Changes to a nanobody against a plasmid stabilization protein

The target was a plasmid stabilization protein from Enterobacterales: MVASAVVFIYSDTAKMTMQTIAYFLRSHQIEPRPVLEKILDEFEEKTRVFSAGSPICAELLALGCAKYRECNTADGYRVLYSINDKEKVIYVHAVLSQRQNIANLLFNRILEWQR

The starting nanobody, numbered sequentially along its chain, was: DVQLVESGGGLVQPGGSLRLSCAASGFTIGDKFMGWFRQAPGKEREFIGGIKEKSDTLYYAVSVKGRFTISRDNSKNTLYLQMNSLRPEDTAVYYCAALGSMYFPFFDDEAYWGQGTLVTVSS

Structure prediction before any mutation:
Amino acid sequence: MVASAVVFIYSDTAKMTMQTIAYFLRSHQIEPRPVLEKILDEFEEKTRVFSAGSPICAELLALGCAKYRECNTADGYRVLYSINDKEKVIYVHAVLSQRQNIANLLFNRILEWQR
Amino acid sequence: DVQLVESGGGLVQPGGSLRLSCAASGFTIGDKFMGWFRQAPGKEREFIGGIKEKSDTLYYAVSVKGRFTISRDNSKNTLYLQMNSLRPEDTAVYYCAALGSMYFPFFDDEAYWGQGTLVTVSS
């Protein structure tokens, strides 16, 4: 059955940040798969229903960048994403724990800076 | 018991198109995250996209955005990859996979893989 599809595009930075979370969880004997699945399922469900429902990331907005939105999950993770002009394509740029600073990711040239 | 068979690879010129098929047996394709991966010589396997179990949610890597389209035909138990605007860097062996989730590249190997089909993009 084909219904209206929502497309998620995960960047290399997003994959890298998820790997970092996974390595951290494993180092504390916590299985990463259920944790990451829960984060992404919650994020994807929220953004499928209302893609613009999350606020623009305040950290990046303070640096003059309004490109990124931040979805905060119930378990305290942050998913940095953007929406293209068509609203049915969602770009996932990073998945961050409470400890990670989004500005450091941009400063280290990991996030793509909108020209 | 579980088997995935890719087909449709071949030689194509830059800018051309190919459609890959992945015929599944031993399980219902709609019950698994079905994904496409590729591996160029000397490089690690790259996730290029997939379709979520029990839904129509689609996933793509940035490298194939707008050029590749994934679809699933549950009545034929078959996954498809339509590749358009092909480039020499798309040259690779393409693998179909049935995964526990799209997040498999971060976890232990619980996937079922096909044998792969070679795509060569060259003048």

All structures and binding effects here were computed, and experiments might show something different.

Round 1 made the change S101E in the binder's CDR3, where the serine hydrogen-bonded to target E37. The variant was a weaker predicted binder than its parent, the starting design. It could not be placed reliably, but repulsion between the two glutamates was a plausible cause.

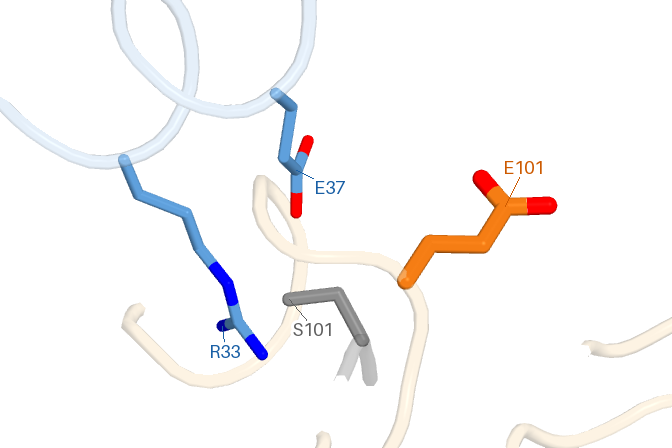
S101E on the parent's pose near target R33 and E37, with the old side chain gray, the new one orange and target residues blue. Dashes in these pictures mark polar contacts in a single prediction; the description keeps to bonds found in a majority of the models.

Round 2 combined K52R, G100R and S101R. K52 in CDR2 formed salt bridges with target D41 and E44, G100 grazed target R33, and S101 bonded to target E37. Together the changes reduced predicted binding and left the pose uncertain. Despite the acids nearby, three arginines may have been too bulky.

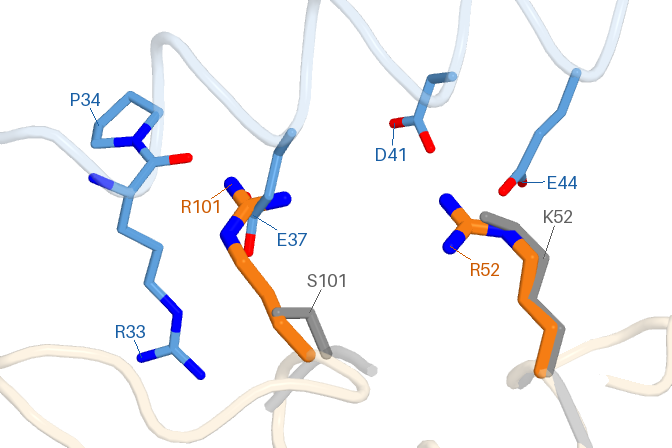
S101R and K52R on the parent's pose, with target R33, P34, E37, D41 and E44.

Round 3 tried L58I in CDR2. The leucine lay against target V7, while its backbone paired with target V6 and F8 like a neighboring β-strand. The prediction was a worse binder. No dependable pose emerged to explain the cost of so conservative a swap.

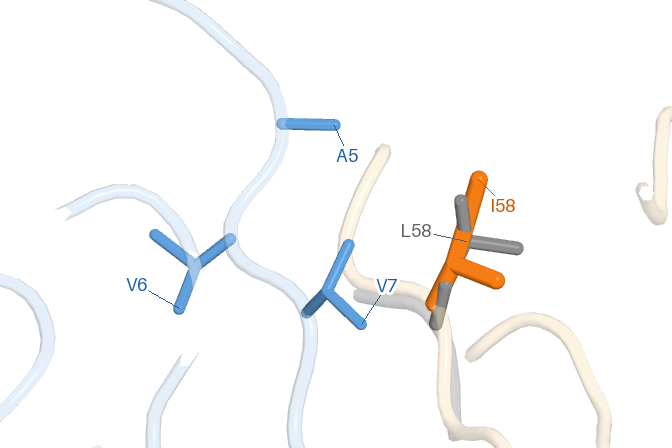
L58I with target A5, V6 and V7.

Round 4 introduced F106E in CDR3, replacing a ring that rested on target K15, M18 and Q19. Predicted binding held, and the parent was kept. The glutamate only brushed target Q19 and Y23, while binder Y103 traded packing against target E37 for a hydrogen bond to E44. The ring was apparently dispensable.

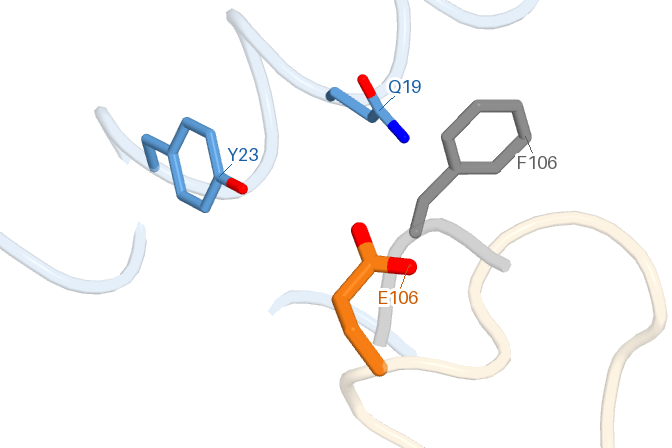
F106E with target Q19 and Y23, the parent overlaid on the new pose.

Round 5 brought M102N, F106L and E110Y into CDR3. M102 touched target Y10, F106 covered target K15, M18 and Q19, and E110 made a salt bridge with target R33. This variant was predicted to bind more weakly than the parent. Its placement was unclear, and no single change could be blamed.

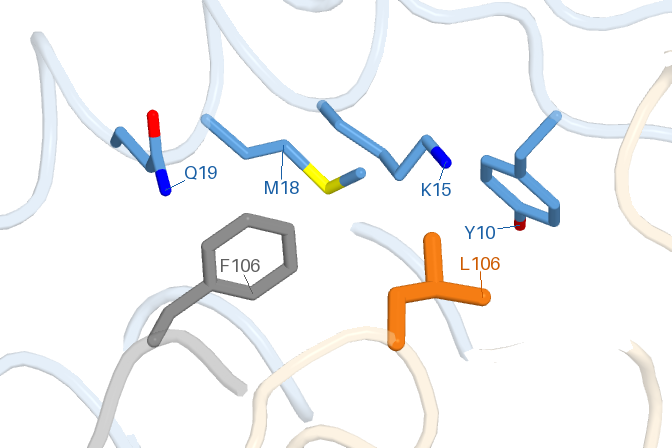
F106L on the parent's pose, with target Y10, K15, M18 and Q19.

Round 6 tested L99N, at a CDR3 position with no consistent target contact. The change boosted predicted binding, and the variant became the parent. The asparagine hydrogen-bonded to target R33, suggesting that the arginine had gained a polar partner that a leucine side chain could not supply.

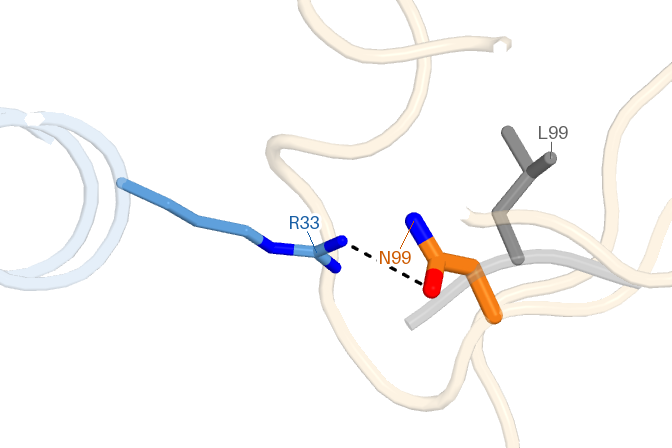
L99N beside target R33.

Round 7 took F106L alone. In this parent, F106 had no stable contact with the target. The result was a better predicted binder, and the change was carried forward. L106 settled against target Q19 and A22, perhaps fitting there more easily than the ring. Binder L58 gained packing with target V7 and the backbone of binder F104 bonded to target Q19, although the binder's N99 side chain lost its bond to target R33.

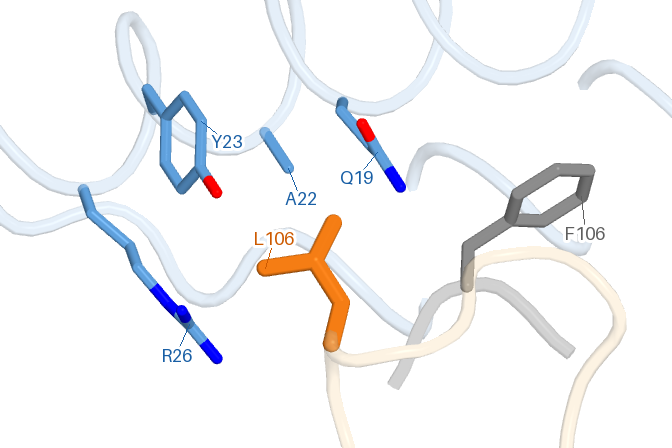
F106L with target Q19, A22, Y23 and R26, the parent overlaid on the new pose.

Round 8 combined K52N, S101D and E110P. K52 formed salt bridges with target D41 and E44, and E110 with target R33, which S101 only grazed. Predicted binding worsened sharply, and the pose was unresolved. Lost charge pairs, a new acid near an acidic surface and a proline constraining the loop could each have contributed.

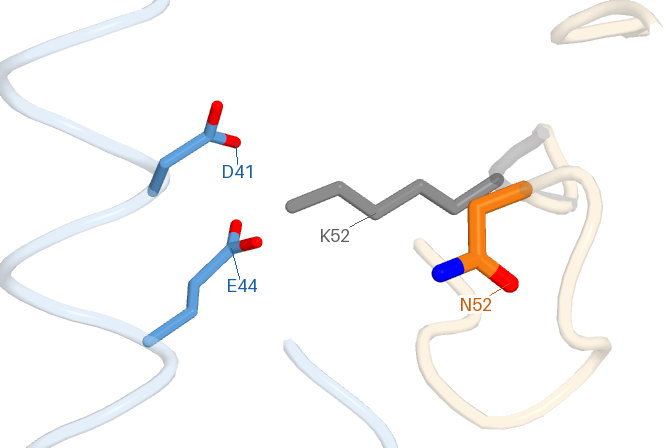
K52N on the parent's pose, with target D41 and E44.

Round 9 reversed a CDR3 charge with D108K, where the aspartate had no regular partner on the target. The variant was a weaker predicted binder than the parent. The lysine found no partner either, so the contacts did not explain the loss.

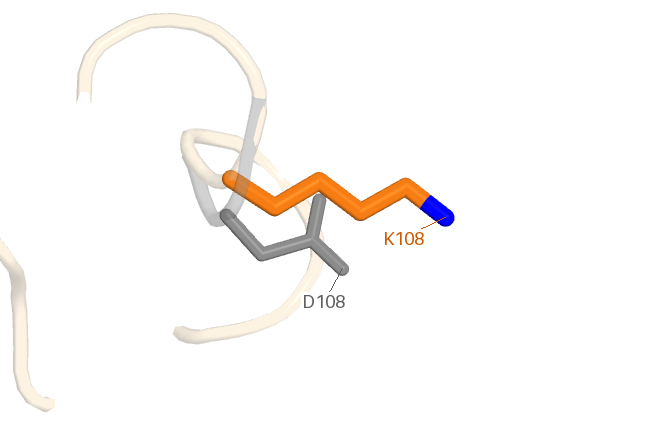
D108K, with no target residue close enough to draw.

Round 10 made E110Q, neutralizing the glutamate that paired with target R33. This did not appreciably alter predicted binding and was not kept. Q110 still hydrogen-bonded to that arginine, which apparently served about as well as the salt bridge. Elsewhere, binder V62 lost contact with target S11.

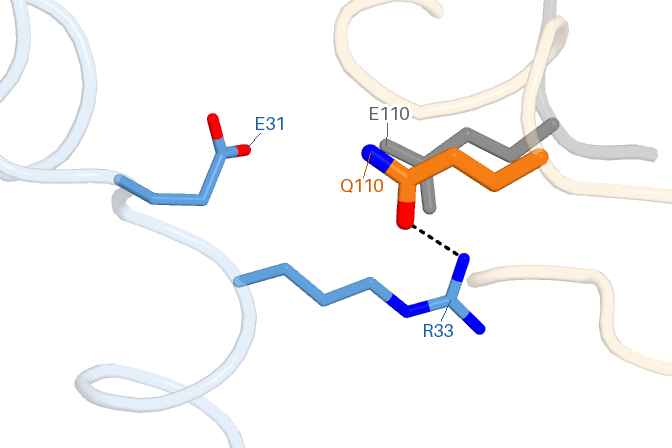
E110Q with target E31 and R33.

Round 11 tried F107L in CDR3, where the ring lay across target P32, R33 and L36. The prediction was a worse binder. Leucine kept the first two contacts but missed L36, suggesting that this patch needed the larger side chain. Backbone bonds from binder G100 and F104 to target R33 and Q19 also disappeared, though F104 picked up packing against target A22.

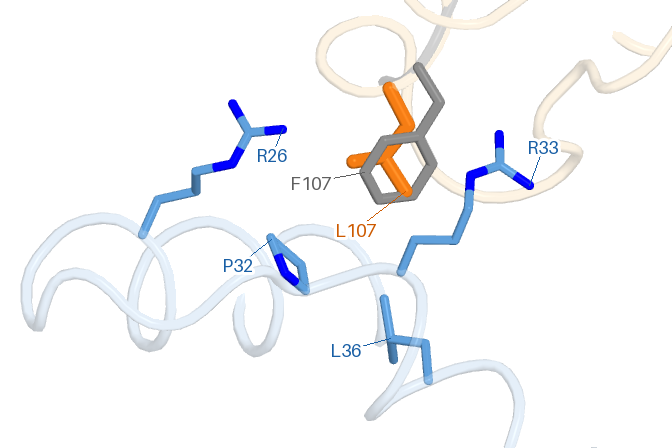
F107L with target R26, P32, R33 and L36.

Round 12 was the reversion N99L. In this parent, the asparagine bonded to target R33 through its backbone. Predicted binding worsened greatly, with no reliable pose. Since leucine has the same backbone groups, asparagine may have mattered partly by shaping the loop.

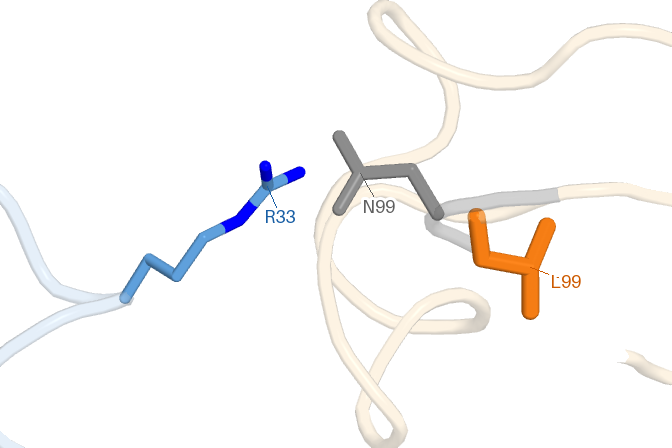
N99L beside target R33.

Round 13 combined E53K in CDR2 with G100D and P105Q in CDR3. E53 had no lasting contact, the G100 backbone bonded to target R33, and P105 skimmed target Q19. The variant was a stronger predicted binder and became the parent. K53 and D100 made no consistent contacts, and Q105 only brushed target Y10 and K15, but the pose shifted. Binder S101 gained a hydrogen bond to target R33, and binder Y103 and K65 gained packing against target E37 and V89, respectively. The binder also gave up K52's salt bridge to target D41, V62's contact with target S11 and K65's hydrogen bond to target Y91. The benefit may have come from this reseating, which could not be credited to any one change.

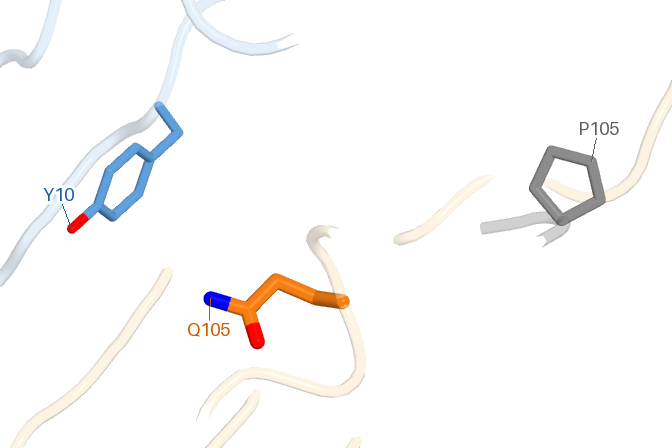
P105Q with target Y10, the parent overlaid on the new pose.

Round 14 made L58T, M102G and Y103R. L58 paired with the target strand at V6 and F8 and touched V7, while M102 had no stable contact. Y103 lay along target E37, L40, D41 and E44, hydrogen-bonding to D41 and the L40 backbone. The changes greatly reduced predicted binding, and the variant could not be placed with confidence. Losing the well-embedded tyrosine was a plausible cause, though the other changes could not be excluded.

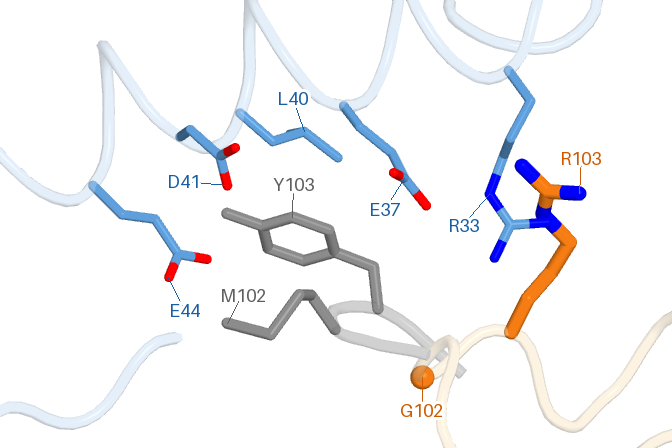
Y103R and M102G on the parent's pose, with target R33, E37, L40, D41 and E44.

Round 15 paired K32Y in CDR1 with F104P in CDR3, where neither old residue steadily touched the target. The outcome was a better predicted binder, and both changes were kept. The new residues made no steady contact either, but target K15 gained a bond to the backbone of binder Q105 and a salt bridge with binder D108. Binder Y103 lost its bond to the target L40 backbone. Proline may have organized the loop, but its effect was not separated from that of K32Y.

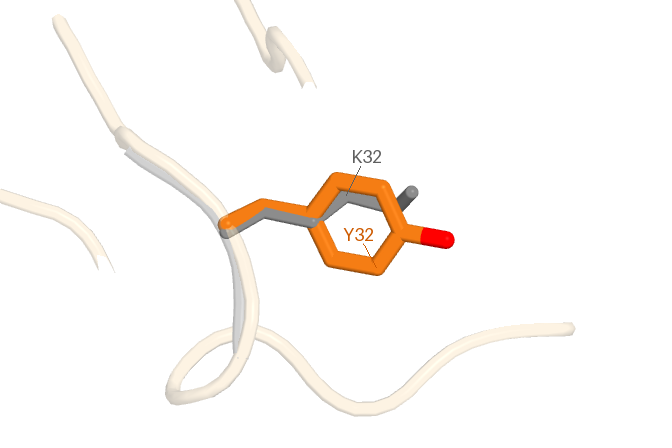
K32Y, with no target residue close enough to draw.

Round 16 returned to L58I, with the leucine still against target V7 and backbone-paired with V6 and F8. Predicted binding held this time, and the parent stayed. Isoleucine preserved those contacts and reached target A5, while binder Y60 added packing against target I9. The cost in round 3 therefore seemed to depend on the surrounding design.

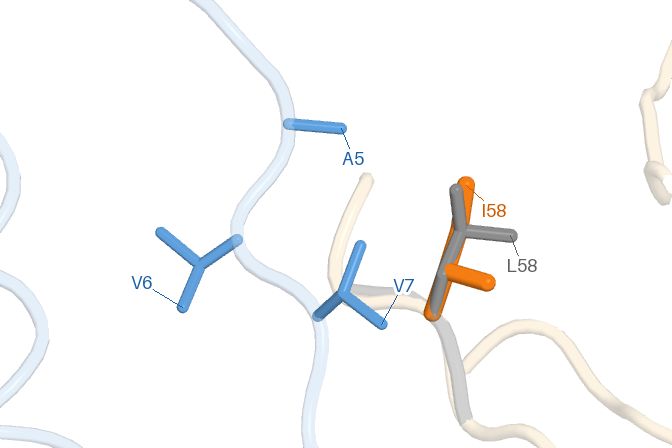
L58I with target A5, V6 and V7.

Round 17 tested Y59R in CDR2. The tyrosine nestled against target F8, Y10 and E44 and hydrogen-bonded to that glutamate. The variant was a far weaker predicted binder than the parent. Arginine kept the Y10 contact and formed a salt bridge with E44, but no longer lay against F8. Binder T57 lost its bond to target R48, and binder K65 its salt bridge to target E87. New hydrogen bonds from CDR3 and relief of a like-charge contact did not compensate, suggesting that aromatic packing mattered more here than charge pairing.

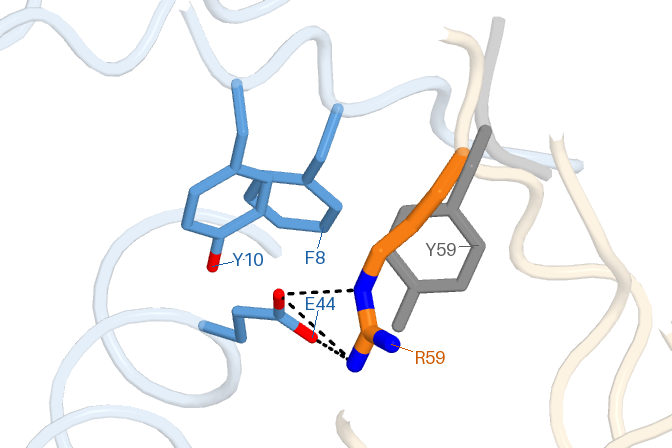
Y59R with target F8, Y10 and E44.

Round 18 made D108A, at the aspartate paired with target K15. The change left predicted binding about the same and was not adopted. Both that salt bridge and binder Q105's backbone bond to K15 vanished. Either they contributed little, or their loss was offset as binder K52 ceased to crowd the similarly charged target R48.

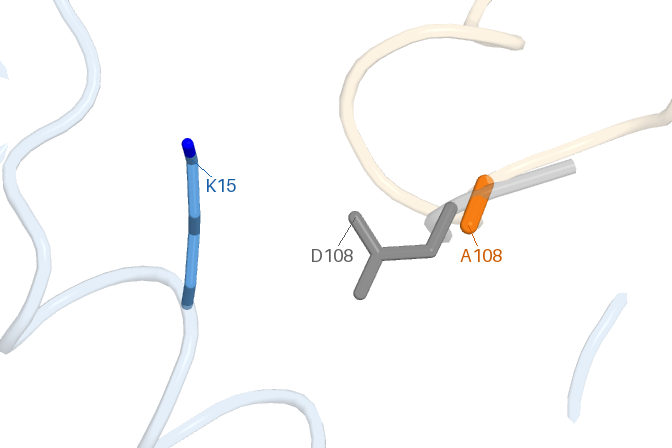
D108A beside target K15.

Round 19 tried Y103H, where the tyrosine lay along target E37, L40, D41 and E44 and bonded to D41. There was no clear change in predicted binding, so the parent stayed. Histidine packed against target L40 and E44 and hydrogen-bonded to E37 and E44, so a smaller polar ring seemed able to do a similar job.

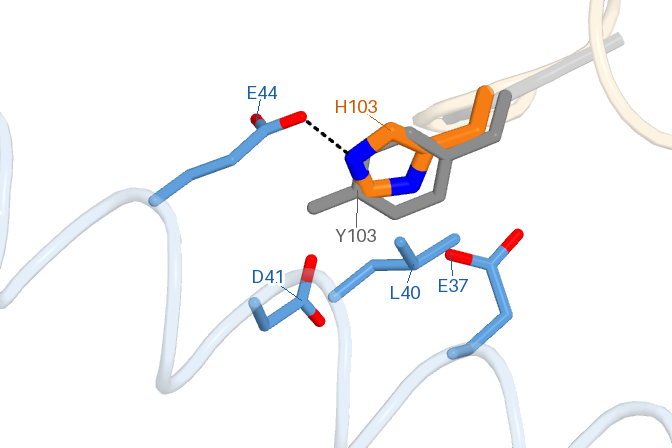
Y103H with target E37, L40, D41 and E44.

The best design came from round 15 and carried K32Y, E53K, L99N, G100D, F104P, P105Q and F106L. It had a confidently modelled interface and was predicted to bind far better than the start: DVQLVESGGGLVQPGGSLRLSCAASGFTIGDYFMGWFRQAPGKEREFIGGIKKKSDTLYYAVSVKGRFTISRDNSKNTLYLQMNSLRPEDTAVYYCAANDSMYPQLFDDEAYWGQGTLVTVSS

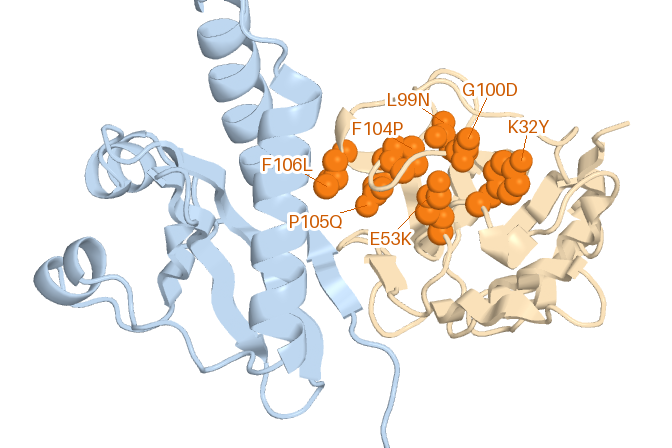
The final complex, with the target pale blue, the binder pale orange and side chains that differ from the start as orange spheres.

The predictions favored a binder that paired the backbone of L58 and Y60 with the target strand at V6 and F8, flanked by binder T57 and K65, with an aromatic Y59 against target F8, Y10 and E44. In CDR3, they favored asparagine at 99 and a polar ring at 103 against the target's acidic helix. Leucine suited 106, which ended up against target Y10, M18 and L40, while phenylalanine suited 107, against target R33, L36 and L40. Target R33 repeatedly drew polar partners, finally binder S101 and D109, and binder K52 kept its salt bridge to target E44.

Neutral replacements were tolerated at binder 108 and 110. The predictions argued against arginine at 59, leucine at 99 or 107, glutamate at 101 and lysine at 108.